The target is a Ubiquitin Mut7-C domain-containing protein from Bacillota.

Target sequence: MCEQEKKTIEVRAFIQLSAIFKKKNWPTPLILELEEPISGTELAEKLEIPLNEIEIIFINGLAKSMNDLIQAGDRVAFVPPGCPGPYRIHLGFYAKHQDNN

Starting nanobody, numbered sequentially along the chain: QVQLVESGGGLVQAGGSLRLSCAASGFTSSTNALHWYRQAPGKEREWVAAIIFDTDTAHYADSVKGRFTISRDNAKNTVYLQMNSLKPEDTAVYYCNVKLRIGPYERERYWGQGTQVTVSA

The two are predicted to dock like this:
Amino acid sequence: MCEQEKKTIEVRAFIQLSAIFKKKNWPTPLILELEEPISGTELAEKLEIPLNEIEIIFINGLAKSMNDLIQAGDRVAFVPPGCPGPYRIHLGFYAKHQDNN
Amino acid sequence: QVQLVESGGGLVQAGGSLRLSCAASGFTSSTNALHWYRQAPGKEREWVAAIIFDTDTAHYADSVKGRFTISRDNAKNTVYLQMNSLKPEDTAVYYCNVKLRIGPYERERYWGQGTQVTVSA
Repeated sequence: MCEQEKKTIEVRAFIQLSAIFKKKNWPTPLILELEEPISGTELAEKLEIPLNEIEIIFINGLAKSMNDLIQAGDRVAFVPPGCPGPYRIHLGFYAKHQDNN
Repeated sequence: QVQLVESGGGLVQAGGSLRLSCAASGFTSSTNALHWYRQAPGKEREWVAAIIFDTDTAHYADSVKGRFTISRDNAKNTVYLQMNSLKPEDTAVYYCNVKLRIGPYERERYWGQGTQVTVSA
């Protein structure tokens, strides 16, 4: 029974990427069964999101590489290039240098 | 062409250790990780561990975390799975696996032939 409770992930897409979710009639967050860990790149491929439209992946609130593995239970967010001005302008100089590593 | 050959399996008593090897060839930039899976008789194949080639970052299933260690030797194109504190429930055929990108949204899996691990009580 515990092995039959499928492991899932939550996927969100921000800014213009959220329009992809709406166009596909996907809920936010999108809940996916994940039978095995996959990379952020693999997840984008499964969702048919062009890789050049993603700048940052967040896994459980932390900025990660698109090559890092996503495991069952994770919360994933895709962020497009040119993220929104308010946070970029106010925090970009210091917060981005520390968070984007 | 991708080729994967597992070795190092055998019979061991509970509490023992084994080191599996996956000799890999034909890797390209379209492959970012090597995974280990296992399949016990009558059960579905399950994921065990993976190593990410870019960062040498290791990931483990909860059932093996702390007991198994995955590592890589780039000079020999070989990935190892060190299995310590083995339990009878670790008995399975162990396979290594890679996925190659074959299109913008498509990957193809390649499997080795497997190596048997048997852990006696």

All structures and outcomes here are computed predictions, and none has been checked by experiment.

## Mutant 1: D54E

Q: What does D54E, a longer acidic side chain in the nanobody's CDR2, do?

A: It ranks about level with the starting design, which remains the template, the design that new substitutions are made on. Both side chains hydrogen bond to target N67, though glutamate gives up aspartate's packing against it. The extra reach finds no new partner.

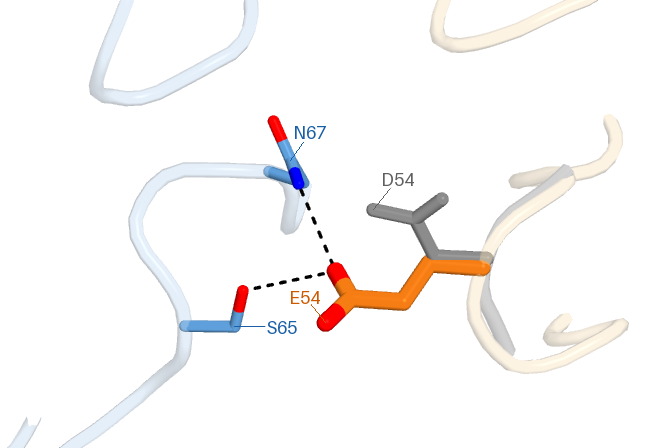
D54E near target S65 and N67, with the old side chain in gray, the new one in orange and target residues in blue. In every panel, a dashed line is a polar contact in that particular model; the description keeps to bonds found in a majority of the models.

## Mutant 2: Y105G

Q: What happens when Y105G removes an aromatic ring from CDR3?

A: The mutant is predicted to bind better and becomes the template. Tyrosine lies against target E45 and E48, whereas glycine hydrogen bonds to E45 through its backbone. Glycine's flexibility may let the loop settle against this acidic helix, outweighing both the lost packing and a lost salt bridge between binder K99 and target E36.

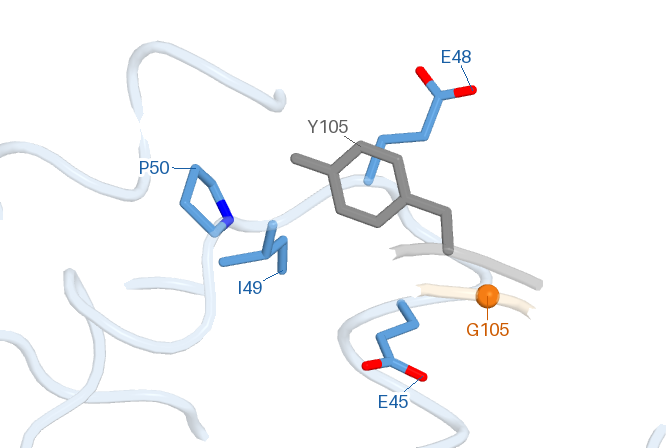
Y105G beside target E45, E48, I49 and P50.

## Mutant 3: A58P and R107Y

Q: How do A58P in CDR2 and R107Y in CDR3 fare together?

A: The ranking hardly moves, and neither is kept. Binder position 58 has no lasting target contact either way. At 107, tyrosine rests on target E42 as arginine does, and replaces the salt bridge to E45 with a hydrogen bond. Elsewhere, binder R101 gains contact with target T41, while binder I52 loses target N67.

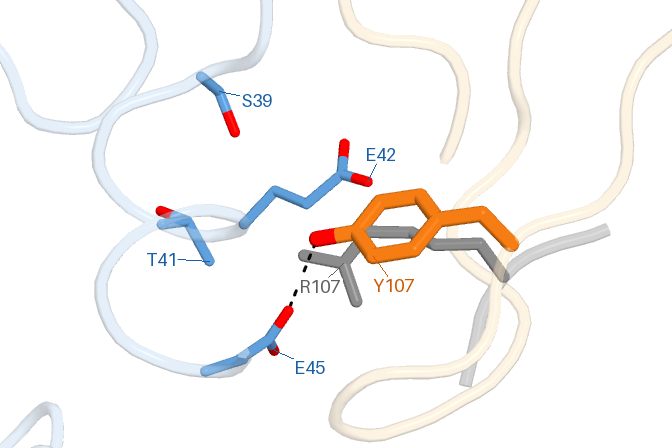
R107Y among target S39, T41, E42 and E45.

## Mutant 4: R107Y

Q: And R107Y by itself?

A: There is no clear predicted gain or loss, so the template stands. Tyrosine again lies on target E42 and hydrogen bonds to E45. This suggests that a large side chain with a hydrogen bond donor can stand in for the positive charge.

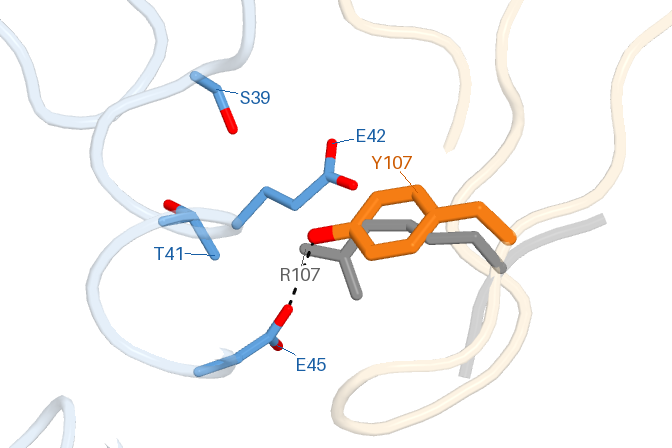
R107Y with target S39, T41, E42 and E45.

## Mutant 5: F53L and D54S

Q: What comes of the neighbouring CDR2 substitutions F53L and D54S?

A: This mutant ranks higher, and both join Y105G in the template. Neither residue at binder position 53 engages the target steadily. Serine at 54 preserves the hydrogen bond to target N67, and binder H59 gains contact with target D68. Removing a negative charge near an acidic target plausibly helps, but the two substitutions cannot be credited separately.

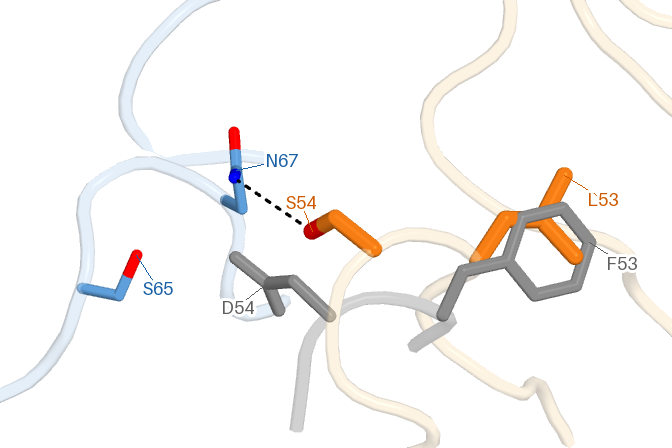
F53L and D54S near target S65 and N67.

## Mutant 6: I52H and H59Y

Q: What if CDR2 takes both I52H and H59Y?

A: Predicted binding stays about the same, and the template is unchanged. Histidine at 52 keeps contact with target L69 and trades packing on N67 for a hydrogen bond to its backbone. Tyrosine at 59 meets target P37, L69 and Q71, where histidine meets D68 and L69.

The nanobody also shifts, gaining contacts with target E36 while binder H35 leaves target L69 and binder W47 leaves target Q71. The gains and losses appear to cancel.

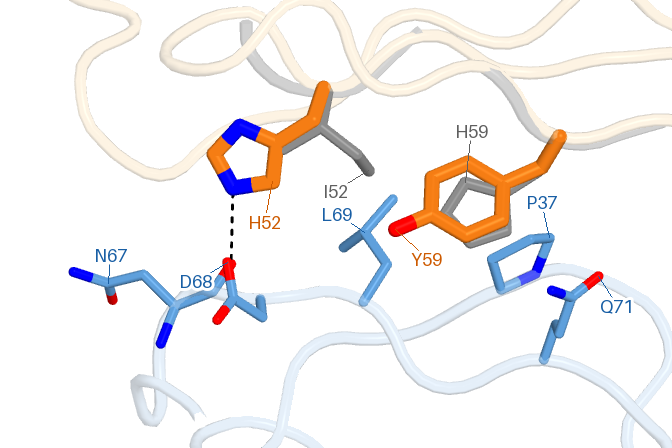
I52H and H59Y by target P37, N67, D68, L69 and Q71, with the old binder overlaid on the new pose.

## Mutant 7: R107Y

Q: Does R107Y behave differently with L53 and S54 in the template?

A: No, it ranks about even and is left out. The ring lies against target E42 and E45 and hydrogen bonds to the latter, apparently a fair exchange for arginine's salt bridge.

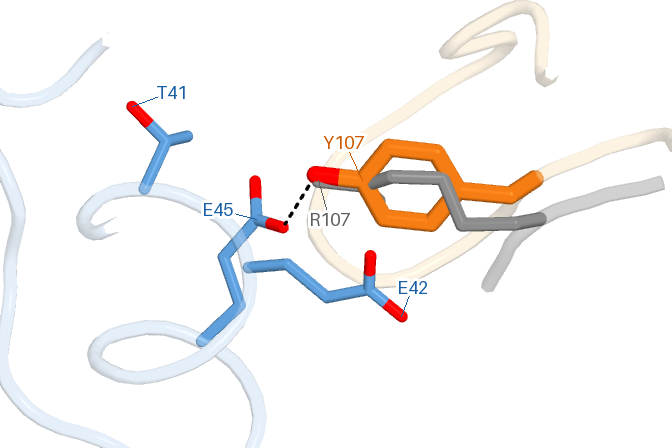
R107Y next to target T41, E42 and E45.

## Mutant 8: A58P

Q: What does A58P do alone?

A: By the model, the mutant is about as likely to bind as the template, so alanine stays. Neither residue makes a stable target contact, and this end of CDR2 seems to tolerate proline's restricted backbone.

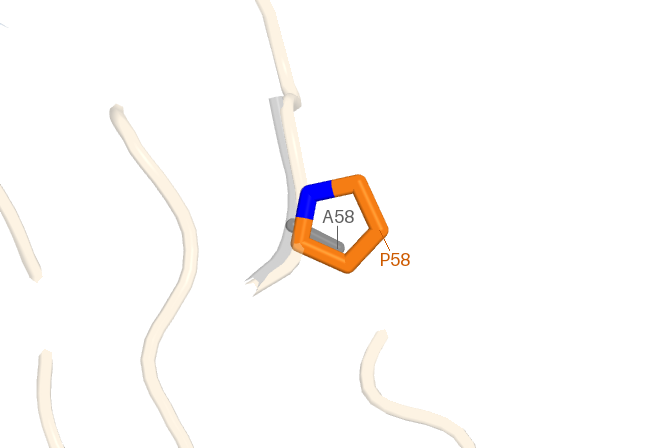
A58P, with no target residue near enough to show.

## Mutant 9: N32W

Q: How does the bulky CDR1 substitution N32W fare?

A: It brings a predicted loss and is dropped. Like asparagine, tryptophan touches target N67 and hydrogen bonds to its backbone, and it also reaches I38, S39 and L69. However, binder H35, W47 and H59 lose their contacts with target L69, Q71 and D68, respectively. The large ring seems to win its own contacts at the expense of the surrounding fit.

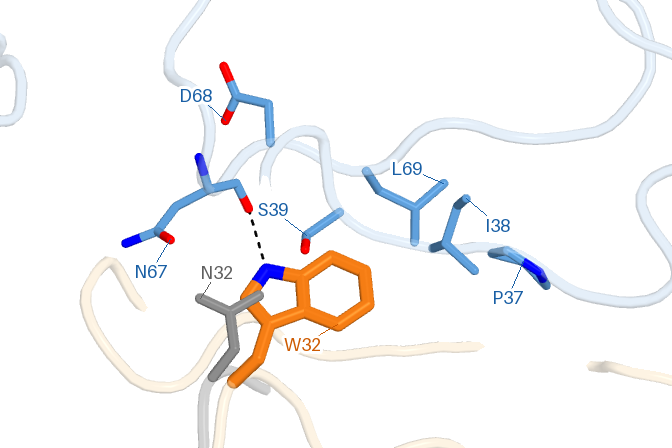
N32W among target P37, I38, S39, N67, D68 and L69.

## Mutant 10: E106Y

Q: What about E106Y, from acidic to aromatic in CDR3?

A: The ranking is essentially unchanged, as is the template. Neither side chain holds a contact with the target. Removing a negative charge is evidently not enough in itself, even against an acidic partner.

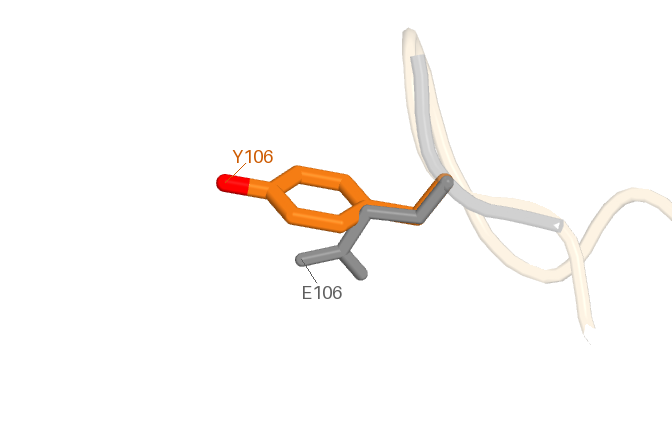
E106Y, with no target residue within drawing range.

## Mutant 11: I52V and R107S

Q: What happens when I52V and R107S shorten side chains in CDR2 and CDR3?

A: The mutant ranks far lower and is discarded. Valine still touches target N67 but no longer reaches L69. Serine loses both arginine's packing against target E42 and its salt bridge to E45, contacts that tyrosine can keep or replace. Both parts of the interface thin out, and either substitution could account for much of the loss.

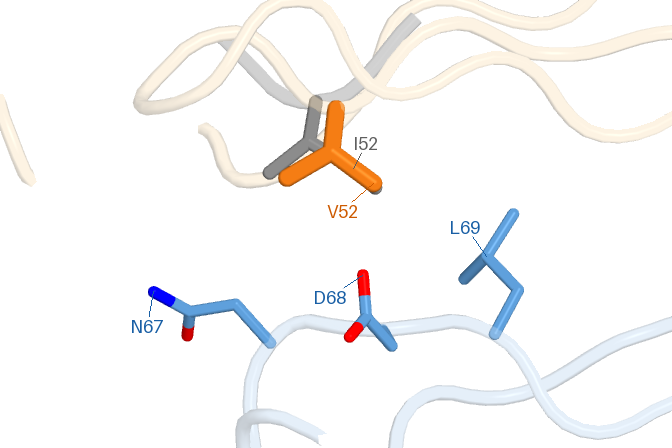
I52V beside target N67, D68 and L69.

## Mutant 12: T57S and R101G

Q: How does the design respond to T57S in CDR2 with R101G in CDR3?

A: The predicted loss is large, and the template stays. The model cannot place this mutant on the target reliably, so its contacts are unknown. In the template, T57 only grazes target D68, while R101 forms a salt bridge with target E45. Losing that charge pair is the likelier cause, though it is not tested alone.

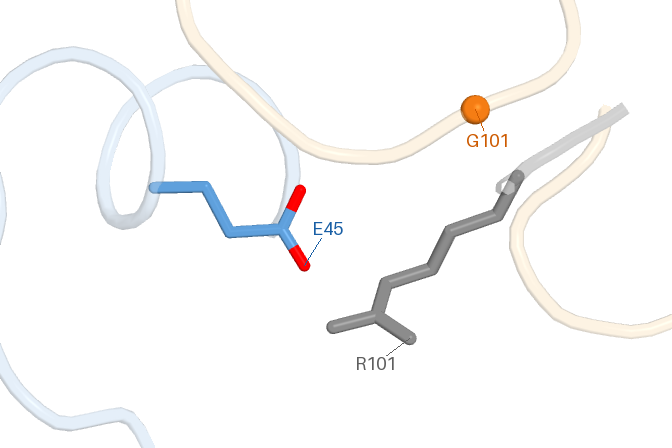
R101G with target E45.

## Mutant 13: I52V and E108R

Q: What if I52V is paired with E108R in CDR3?

A: The pair is predicted to bind worse and is not adopted. Here valine keeps contact with target N67 and L69, and binder position 108 has no steady partner before or after. Binder H59 trades its contact with target D68 for a hydrogen bond to Q71, and binder R107 adds a salt bridge to target E42. These contacts do not explain the decline.

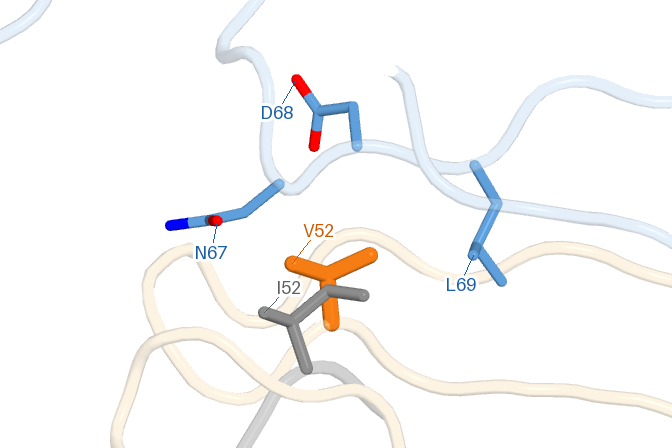
I52V near target N67, D68 and L69.

## Mutant 14: A50D

Q: What is the effect of A50D, which adds a charge to CDR2?

A: By the model, the mutant is much less likely to bind, so alanine remains. In the template it just brushes target L69, but with aspartate no dependable binding arrangement emerges. A larger, charged group probably fits poorly beside that hydrophobic leucine, where it would have to shed water.

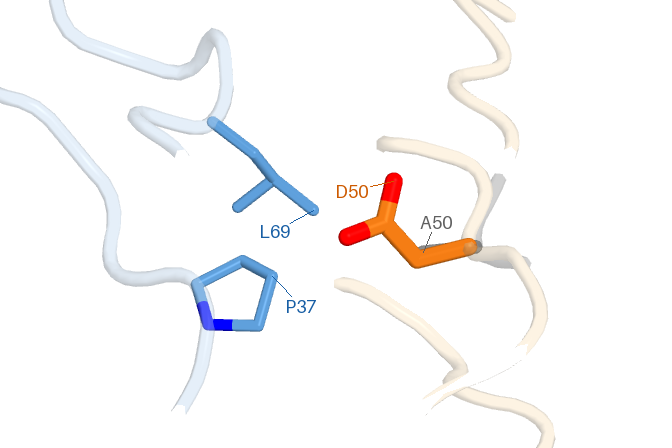
A50D by target P37 and L69, with the mutant overlaid on the template's pose.

## Mutant 15: N32S and I52L

Q: Where do N32S in CDR1 and I52L in CDR2 leave the design?

A: It ranks lower, and neither carries forward. Serine loses asparagine's packing and hydrogen bond with target N67. Leucine touches target N67 and D68 instead of N67 and L69. The nanobody shifts, picking up other contacts but parting binder H35 from target L69 and binder W47 from target Q71. Shorter reach at 32, different branching at 52, or both may be responsible.

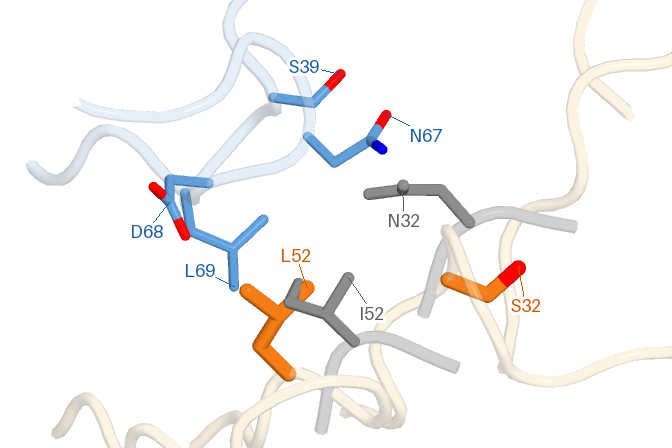
N32S and I52L among target S39, N67, D68 and L69.

## Mutant 16: N32S and G103F

Q: What does N32S do alongside G103F in CDR3?

A: This mutant is predicted to bind far worse and is set aside. Its placement is too uncertain to read contacts from. In the template, N32 hydrogen bonds to the backbone of target N67, and G103 lightly touches target E45. Phenylalanine might crowd the helix or disrupt a turn that needs glycine, but its effect cannot be separated from that of N32S.

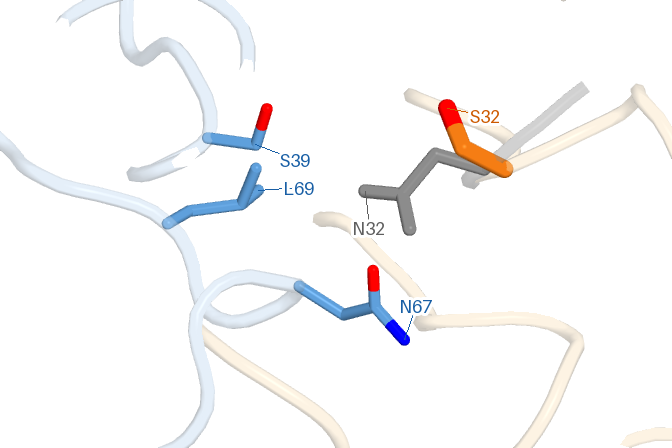
N32S near target S39, N67 and L69, with the mutant overlaid on the template's pose.

## What the target wants

The best design is mutant 5, carrying F53L, D54S and Y105G. It ranks far higher than the start, and its interface is predicted with confidence.

Final sequence: QVQLVESGGGLVQAGGSLRLSCAASGFTSSTNALHWYRQAPGKEREWVAAIILSTDTAHYADSVKGRFTISRDNAKNTVYLQMNSLKPEDTAVYYCNVKLRIGPGERERYWGQGTQVTVSA

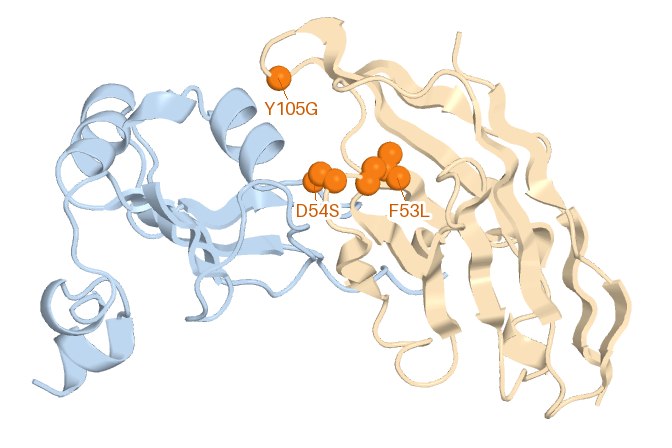
The final complex, with the target in pale blue, the binder in pale orange and side chains that differ from the start as orange spheres.

Facing the target's acidic patch, the predictions favor a positively charged CDR3. Binder K99 pairs with target E42, binder R101 and R107 with target E45, and binder R109 with target E36. Tyrosine serves about as well as arginine at 107, while at 105 glycine, with its backbone hydrogen bond, is preferred to tyrosine.

Around target N67 to L69, they favor a close fit of modest side chains: asparagine at binder position 32 and serine at 54 for hydrogen bonds, the latter alongside leucine at 53. Binder I52, H35 and H59 gather around target L69. From the framework, Y37 hydrogen bonds to target E36, W47 rests against target P37 and Q71, and the backbone of Y60 hydrogen bonds to target Q71.

The predictions argue against tryptophan at binder position 32 and especially aspartate at 50. On evidence from paired substitutions only, they also disfavor shortening N32, R101 or R107, putting valine or leucine at 52, and adding bulk at 103.